Scientist: The target is the MepB protein from Lishizhenia.

Target sequence: MISSFKLIFNNLNNYVEETESKEYWSSRFEVNQTHFLGRKSKKTPTKKGEFVTLWKRVQGKTHPFEQKDKLDFVVILNQEESGYFLFSKSVLTEKGIIQSSGTKGKCGFRLYFPHEKELNKQASKTQLWQKDYYHSLP

Starting binder sequence: SKKKLKKLIKEFFDFEAKHLGIPADQFKGLFKGGPDEQIDALDAFVDILEQEVGEMDDPKEQKKAKKELKKLKKKFKKLQ

This is the structural model for those sequences.
């Protein structure tokens, strides 16, 4: 994971694997005073795309990330580390993944890559908004 | 009712494995803690399952999964 993030970002520093999410490929780091959450999504045998978890603990309870949290971006490598999604906090808040006063938040969601075909109507809508944030790794 | 909650959590994981195939290890950390934490985790898990069922490829299997998920959600409501 860190090797792929170093290919994406110059001046990556303060890289830490998160203890609570270590088994879900979870990390934090900084790039030029900008705060990142790093994740890696997993393939699932029966569905297209990949799945990623995005949650924290608040007083022992499972909780989505919040708009007030000290983070600016979430970067998600695909399982093979051949590409990634780069989402800002504001995009994830708008899409109801990061909690705000107007959104509940989600502890996980599915990623669809731009090359995926024959998706149903709901999955195609998800792919459509995600495509602008997808990048190939060098 | 702790035992009923554990059984219901297992039923939701069995539902996920049957219909969706999401790796269970990605969700085991959600259910750490006591009954109150597990209820909050289950609510979050149900939201994920609803999104995943809505995005299923096969319409016939999606219809079956929606029916089963509705029954499980009813059990969850009764437990609360």
């Amino acid at each position: 994971m860190i090797s792929s993030f170093k290919l994406i970002f110059n001046n990556l520093n303060n890289y830490v694997e998160e203890t609570e999410s270590k088994e879900y490929w979870s990390s934090r780091f900084e790039v030029n005073q900008t705060h990142f959450l790093g994740r890696k999504s997993k393939k699932t045998p029966t569905k297209k795309g990949e799945f990623v978890t995005l949650w924290k603990r608040v007083q022992g309870k499972t909780h989505p990330f919040e708009q007030k949290d000290k983070l600016d971006f979430v970067v998600i490598l695909n399982q093979e580390e051949s590409g990634y999604f780069l989402f800002s906090k504001s995009v994830l808040t708008e899409k109801g993944i990061i909690q705000s006063s107007g959104t509940k938040g989600k502890c996980g969601f599915r990623l669809y890559f731009p090359h995926e075909k024959e998706l149903n109507k709901q999955a195609s809508k998800t792919q459509l908004w995600q495509k602008d944030y997808y990048h190939s790794l060098p | 009712s702790k035992k009923k909650l554990k059984k219901l959590i297992k039923e939701f994981f069995d539902f996920e494995a049957k219909h969706l195939g999401i790796p269970a290890d990605q969700f085991k950390g959600l259910f750490k803690g006591g009954p109150d934490e597990q209820i909050d985790a289950l609510d979050a898990f149900v939201d994920i399952l609803e999104q995943e069922v809505g995005e299923m490829d096969d319409p016939k299997e999606q219809k079956k999964a929606k029916k089963e998920l509705k029954k499980l959600k009813k059990k969850f409501k009764k437990l609360q």

Colleague: All structures and binding outcomes here are computed rather than measured, so experiments might show something different.

Scientist: What does E to Q at position 52, in the binder's third helix, do?

Colleague: Predicted binding is weaker. E52 forms salt bridges with target K47 and R110, makes a backbone hydrogen bond to K47, and rests against F51 and R110. The Q52 variant has no reliable pose to inspect, but losing the negative charge beside two basic residues is a likely cause.

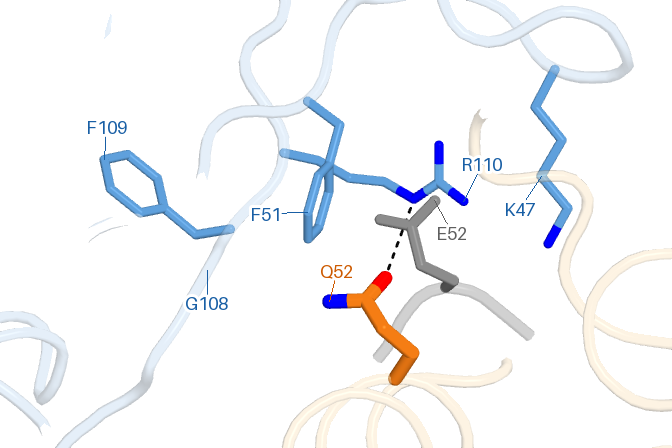
E to Q at position 52, with the old side chain gray, the new one orange, and target residues including K47, F51 and R110 blue. Each close-up shows one of several predicted models, with close polar atoms joined by dashes; some don't hold up in repeat predictions, and the text doesn't count them.

Scientist: And I to Y at position 48, in the same helix?

Colleague: This weakens predicted binding. I48 fits against target F51, C107 and G108, whereas the tyrosine variant cannot be placed with confidence. The larger, more polar ring may not fit that patch.

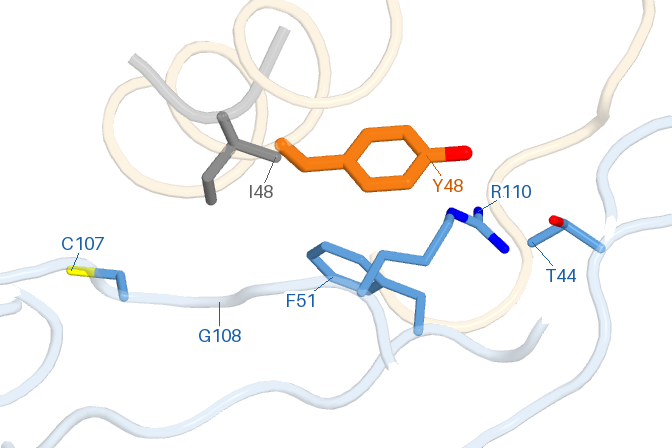
I to Y at position 48, near target F51, C107 and G108.

Scientist: What about L to M at position 30, in the second helix, with A to V at position 44, in the third?

Colleague: Predicted binding is stronger, and this becomes the parent sequence, on which variants are built until another improves on it. M30 keeps leucine's packing against target W55 and T62 and its backbone hydrogen bond to T62. V44 touches target C107, as alanine does, and also reaches T62. Binder Q26 gains a hydrogen bond to target T53, binder E37 shifts from target K61 to G60, and binder E52 loses its packing against target R110. Fuller nonpolar packing may help, but neither substitution can be credited alone.

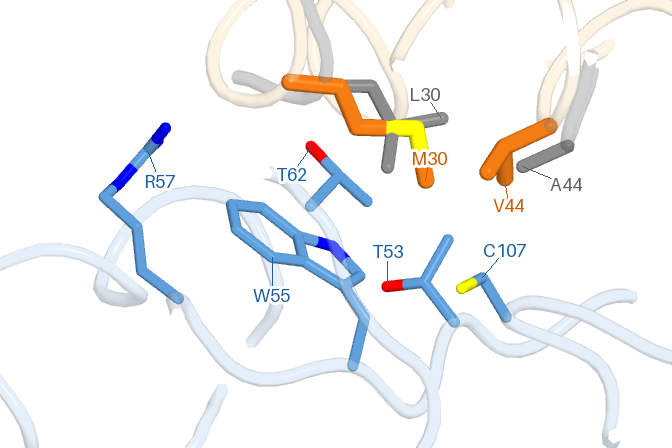
L to M at position 30 and A to V at position 44, near target W55, T62 and C107.

Scientist: How does Q to Y at position 51, in the third helix, fare?

Colleague: It gives weaker predicted binding. Q51 lies against target K106 and hydrogen-bonds to it. The variant docks differently, with Y51 against target Y24 and K42 and bonded to the backbone of E23. That suggests the ring suits the original arrangement poorly.

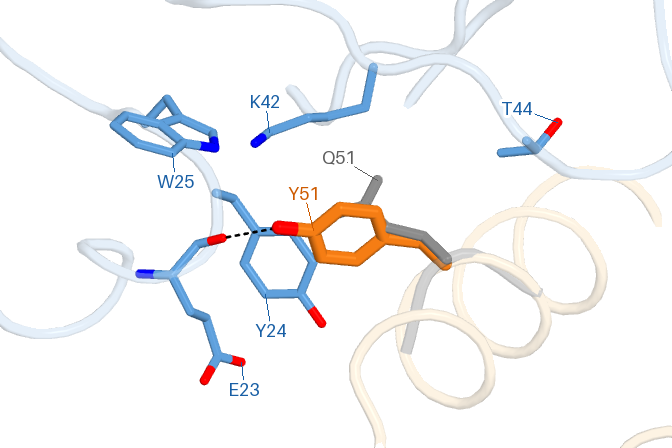
Q to Y at position 51, with the old binder laid onto the new pose near target E23, Y24 and K42.

Scientist: What happens with E to A at position 52?

Colleague: Predicted binding is far weaker, and no dependable pose emerges. Alanine cannot form the salt bridges to target K47 and R110, and offers little to pack against F51. Together with the glutamine variant, this suggests that both charge and reach matter.

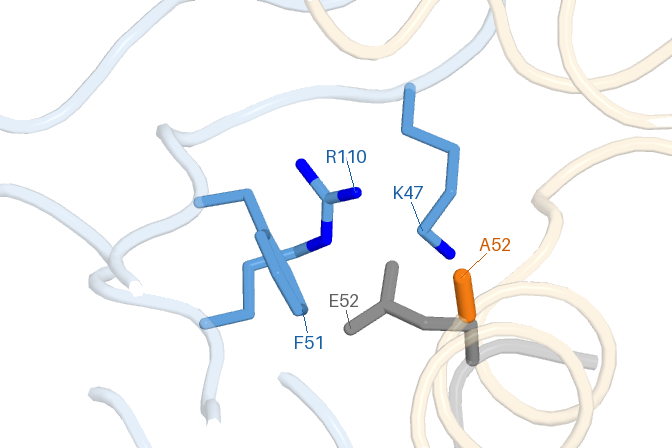
E to A at position 52, near target K47, F51 and R110.

Scientist: And L to Y at position 20, in the first helix?

Colleague: The variant is predicted to bind more weakly. Both residues make a backbone hydrogen bond to target T46, so the ring adds no contact. Elsewhere, binder M30 loses its backbone bond to target T62, and binder I48 loses touch with target C107, so the cost may be indirect.

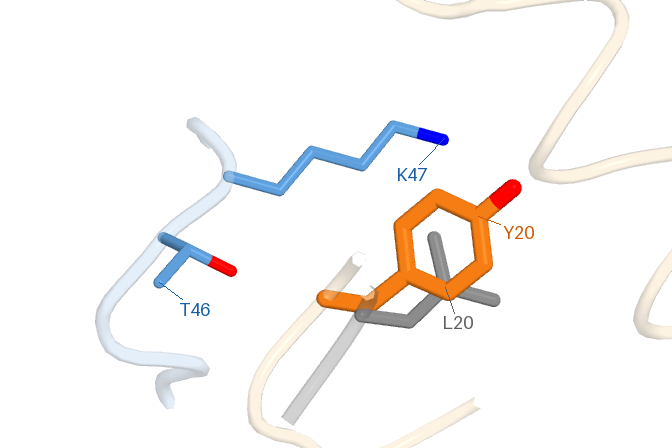
L to Y at position 20, near target T46 and K47.

Scientist: What about D to Y at position 25, in the second helix?

Colleague: Predicted binding is about the same, so D25 stays. Its salt bridge with target K42 gives way to a hydrogen bond, plus packing against E23. Binder P23 loses contact with target K42, and binder Q26 loses its bond to target T53. Gains and losses may cancel.

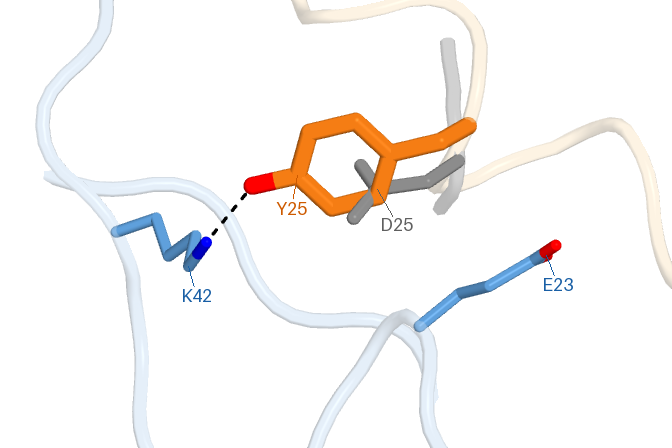
D to Y at position 25, near target E23 and K42.

Scientist: And F to Y at position 27, further along that helix?

Colleague: There is little change in predicted binding. F27 rests against target F51 and T53, while Y27 makes no consistent contact. That packing may contribute little here, though the parent sequence keeps F27.

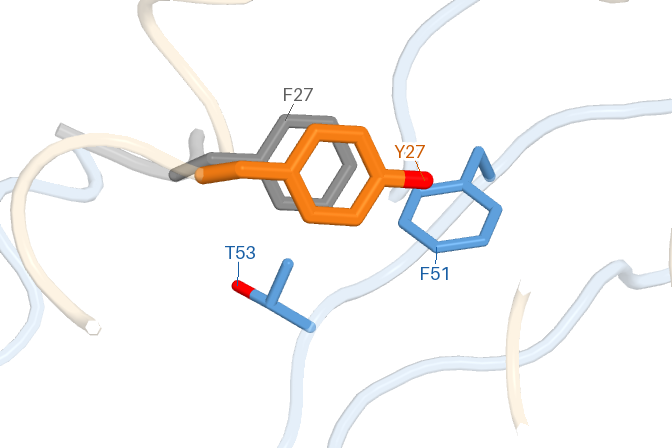
F to Y at position 27, near target F51 and T53.

Scientist: What comes of G to I at position 21 with P to Y at position 23, in the binder's first loop?

Colleague: Predicted binding holds about level, and neither is kept. G21 only grazes target T44, P45 and T46, whereas I21 settles against the latter two. Y23 touches target K42, as proline does. Binder Q26 loses its bond to target T53, perhaps offsetting the added packing.

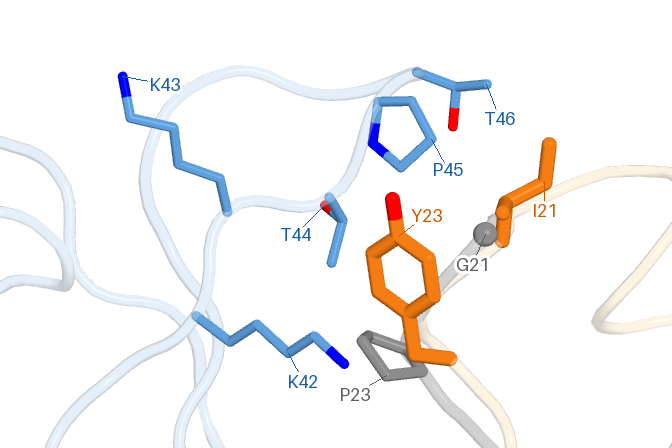
G to I at position 21 and P to Y at position 23, near target K42, P45 and T46.

Scientist: How about I to F at position 22, in that loop, with E to Q at position 37, in the third helix?

Colleague: The pair leaves predicted binding much as it is. F22 retains contact with target T44 and F51, and Q37 with target G60. Binder E52 regains packing against target R110, while binder Q26 loses its bond to target T53. Neither substitution carries forward.

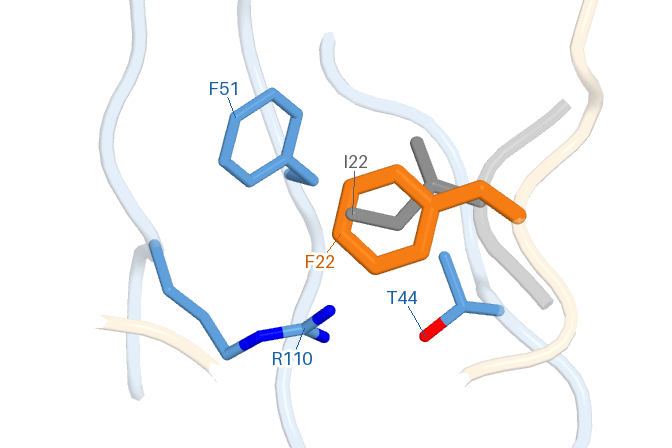
I to F at position 22, near target T44, F51 and R110.

Scientist: What does Q to M at position 26, in the second helix, do?

Colleague: Predicted binding is far stronger, and M26 joins the parent sequence. Q26 touches target Y24 and T53 and hydrogen-bonds to T53. M26 instead lies across target K42, F51, V52 and T53. A flexible nonpolar chain covering this partly hydrophobic strand seems worth more than the hydrogen bond it gives up.

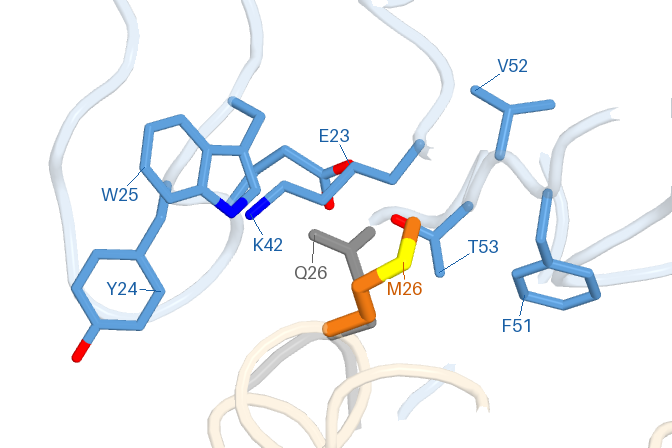
Q to M at position 26, near target Y24, K42, F51, V52 and T53.

Scientist: And on either side of it, D to F at position 25 with F to R at position 27?

Colleague: Together they make predicted binding far weaker. D25 has no stable contact in this parent sequence, while F25 meets target E23, Y24 and K42. R27 loses phenylalanine's contact with target F51, and binder I22 comes away from target T44. Arginine may be unwelcome beside a nonpolar patch on a lysine-rich surface, but the two effects cannot be separated.

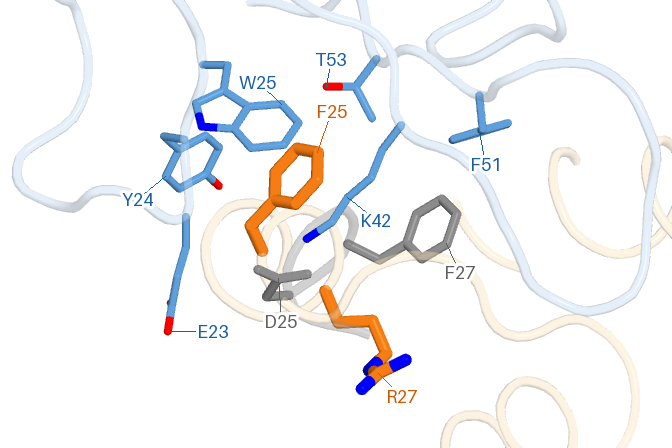
D to F at position 25 and F to R at position 27, near target E23, Y24, K42 and F51.

Scientist: What about D to N at position 40, in the third helix?

Colleague: This strengthens predicted binding, so N40 is carried forward. Both residues lean against target K61, but N40 also hydrogen-bonds to the backbone of target T62. Its amide can donate a hydrogen bond, which charged aspartate cannot, and that plausibly explains the gain. Binder M26 also picks up contact with target Y24.

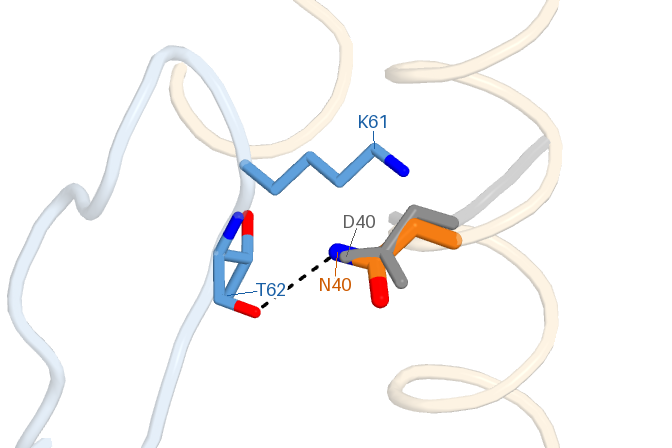
D to N at position 40, near target K61 and T62.

Scientist: And V to N at position 44, a helical turn away?

Colleague: Predicted binding is essentially unchanged, and V44 stays. N44 keeps contact with target C107 but not T62. Binder M30 now touches target C107, binder E37 touches target K61, and binder D43 forms a salt bridge with target K104. These may compensate, so valine does not appear essential.

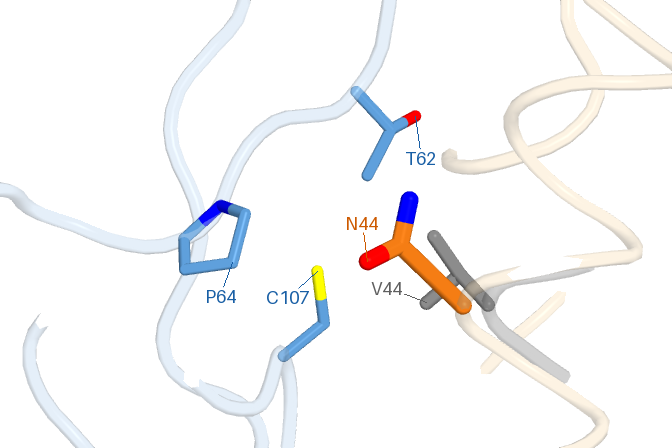
V to N at position 44, near target T62, P64 and C107.

Scientist: How does K to E at position 32, in the loop after the second helix, fare?

Colleague: It makes little difference to predicted binding and is not kept. K32 only skims target R57 and G60, whereas E32 packs against target K22 and forms a salt bridge with it. Binder D57 loses contact with target K48. An extra charge pair need not bring a net gain.

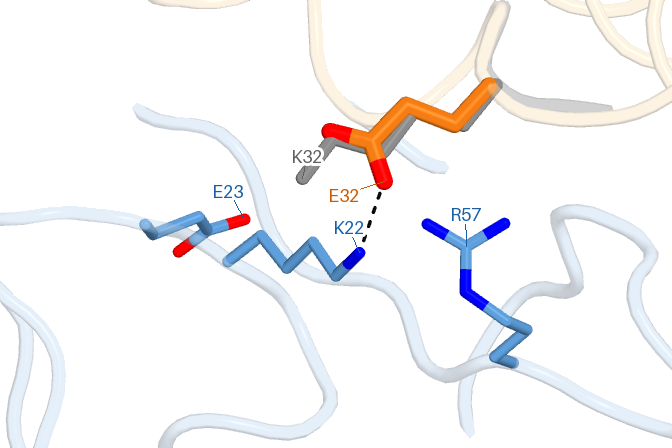
K to E at position 32, near target K22, E23 and R57.

Scientist: What happens with E to P at position 55, at the end of the third helix?

Colleague: Predicted binding stays about the same, so E55 remains. It hydrogen-bonds to target Y112 and T126 and lies against Y112, Q122 and A123. P55 keeps the Q122 contact and makes a backbone bond to target N120. Binder D57 also bonds to N120, while binder G54 and M56 stop doing so. The contacts do not clearly explain why these losses cost so little.

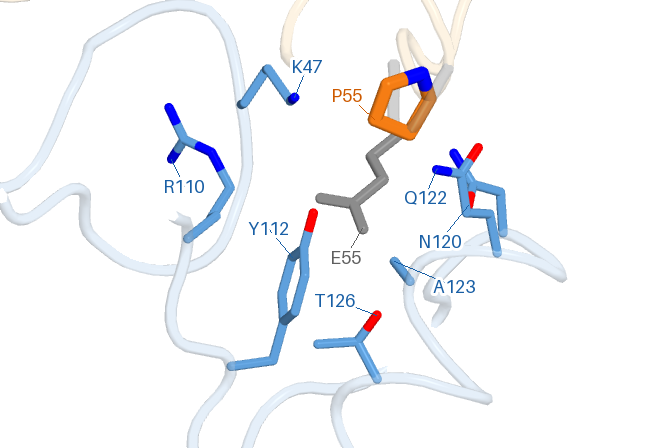
E to P at position 55, near target Y112, N120, Q122 and T126.

Scientist: And D to Q at position 25?

Colleague: Predicted binding hardly moves, and D25 stays. Aspartate brushes target E23, and glutamine brushes E23 and Y24, while binder E52 gains packing against target K47. Position 25 seems peripheral.

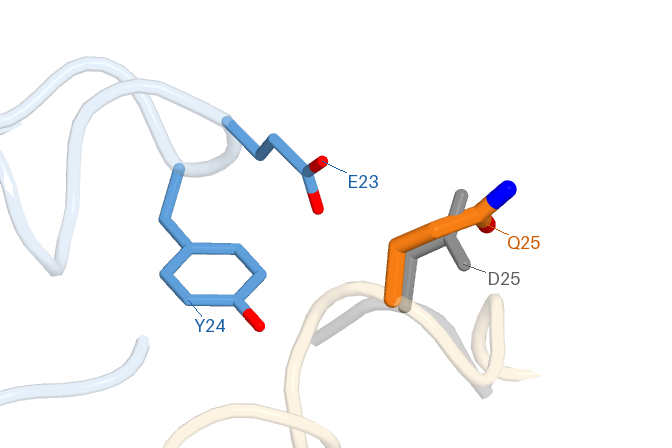
D to Q at position 25, near target E23 and Y24.

Scientist: What about Q to S at position 51 with E to D at position 52?

Colleague: Weaker binding is predicted. S51 loses the hydrogen bond to target K106 and only grazes K106 and Q122. D52 keeps the salt bridges to target K47 and R110 and the backbone bond to K47, but no longer reaches F51. Shorter side chains may be the problem, though either substitution could be responsible.

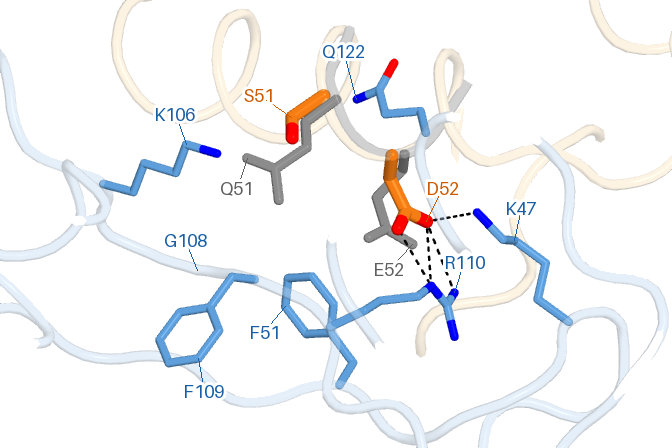
Q to S at position 51 and E to D at position 52, near target K47, F51, K106 and R110.

Scientist: Which design comes out best overall?

Colleague: The one carrying M26, M30, N40 and V44. Its predicted binding is far stronger than the starting design's, and its interface is modelled with confidence.

Final sequence: SKKKLKKLIKEFFDFEAKHLGIPADMFKGMFKGGPDEQINALDVFVDILEQEVGEMDDPKEQKKAKKELKKLKKKFKKLQ

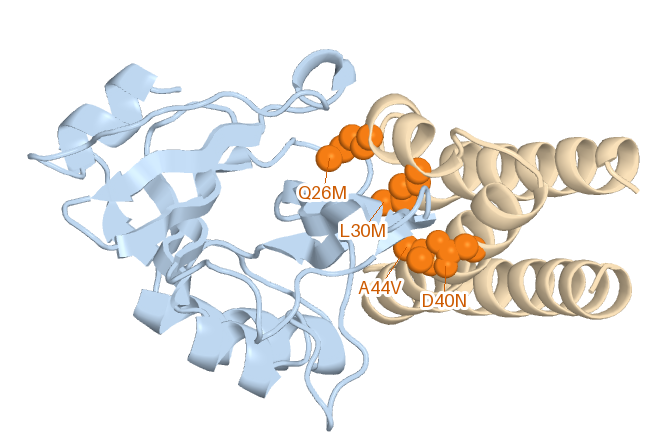
The final complex, with the target pale blue, the binder pale orange, and side chains that differ from the start as orange spheres.

Scientist: So what does this target want from a binder?

Colleague: The predictions favor nonpolar coverage around target F51, with methionine at binder position 26 and isoleucine at 48. Beside it, they favor glutamate at binder position 52, which pairs with target K47 and R110 while reaching F51, and glutamine at 51, which bonds to target K106. Around target T62, they favor a hydrogen-bond donor, asparagine, at binder position 40, along with the M30 and V44 pair, although 44 also accepts asparagine.

They disfavor removing the charge at binder position 52, shortening 51 and 52 together, tyrosine at 20, 48 or 51, and F25 combined with R27. The substitutions tried in the binder's loops, and singly at 25 and 55, are tolerated but bring no predicted gain, even when they add contacts.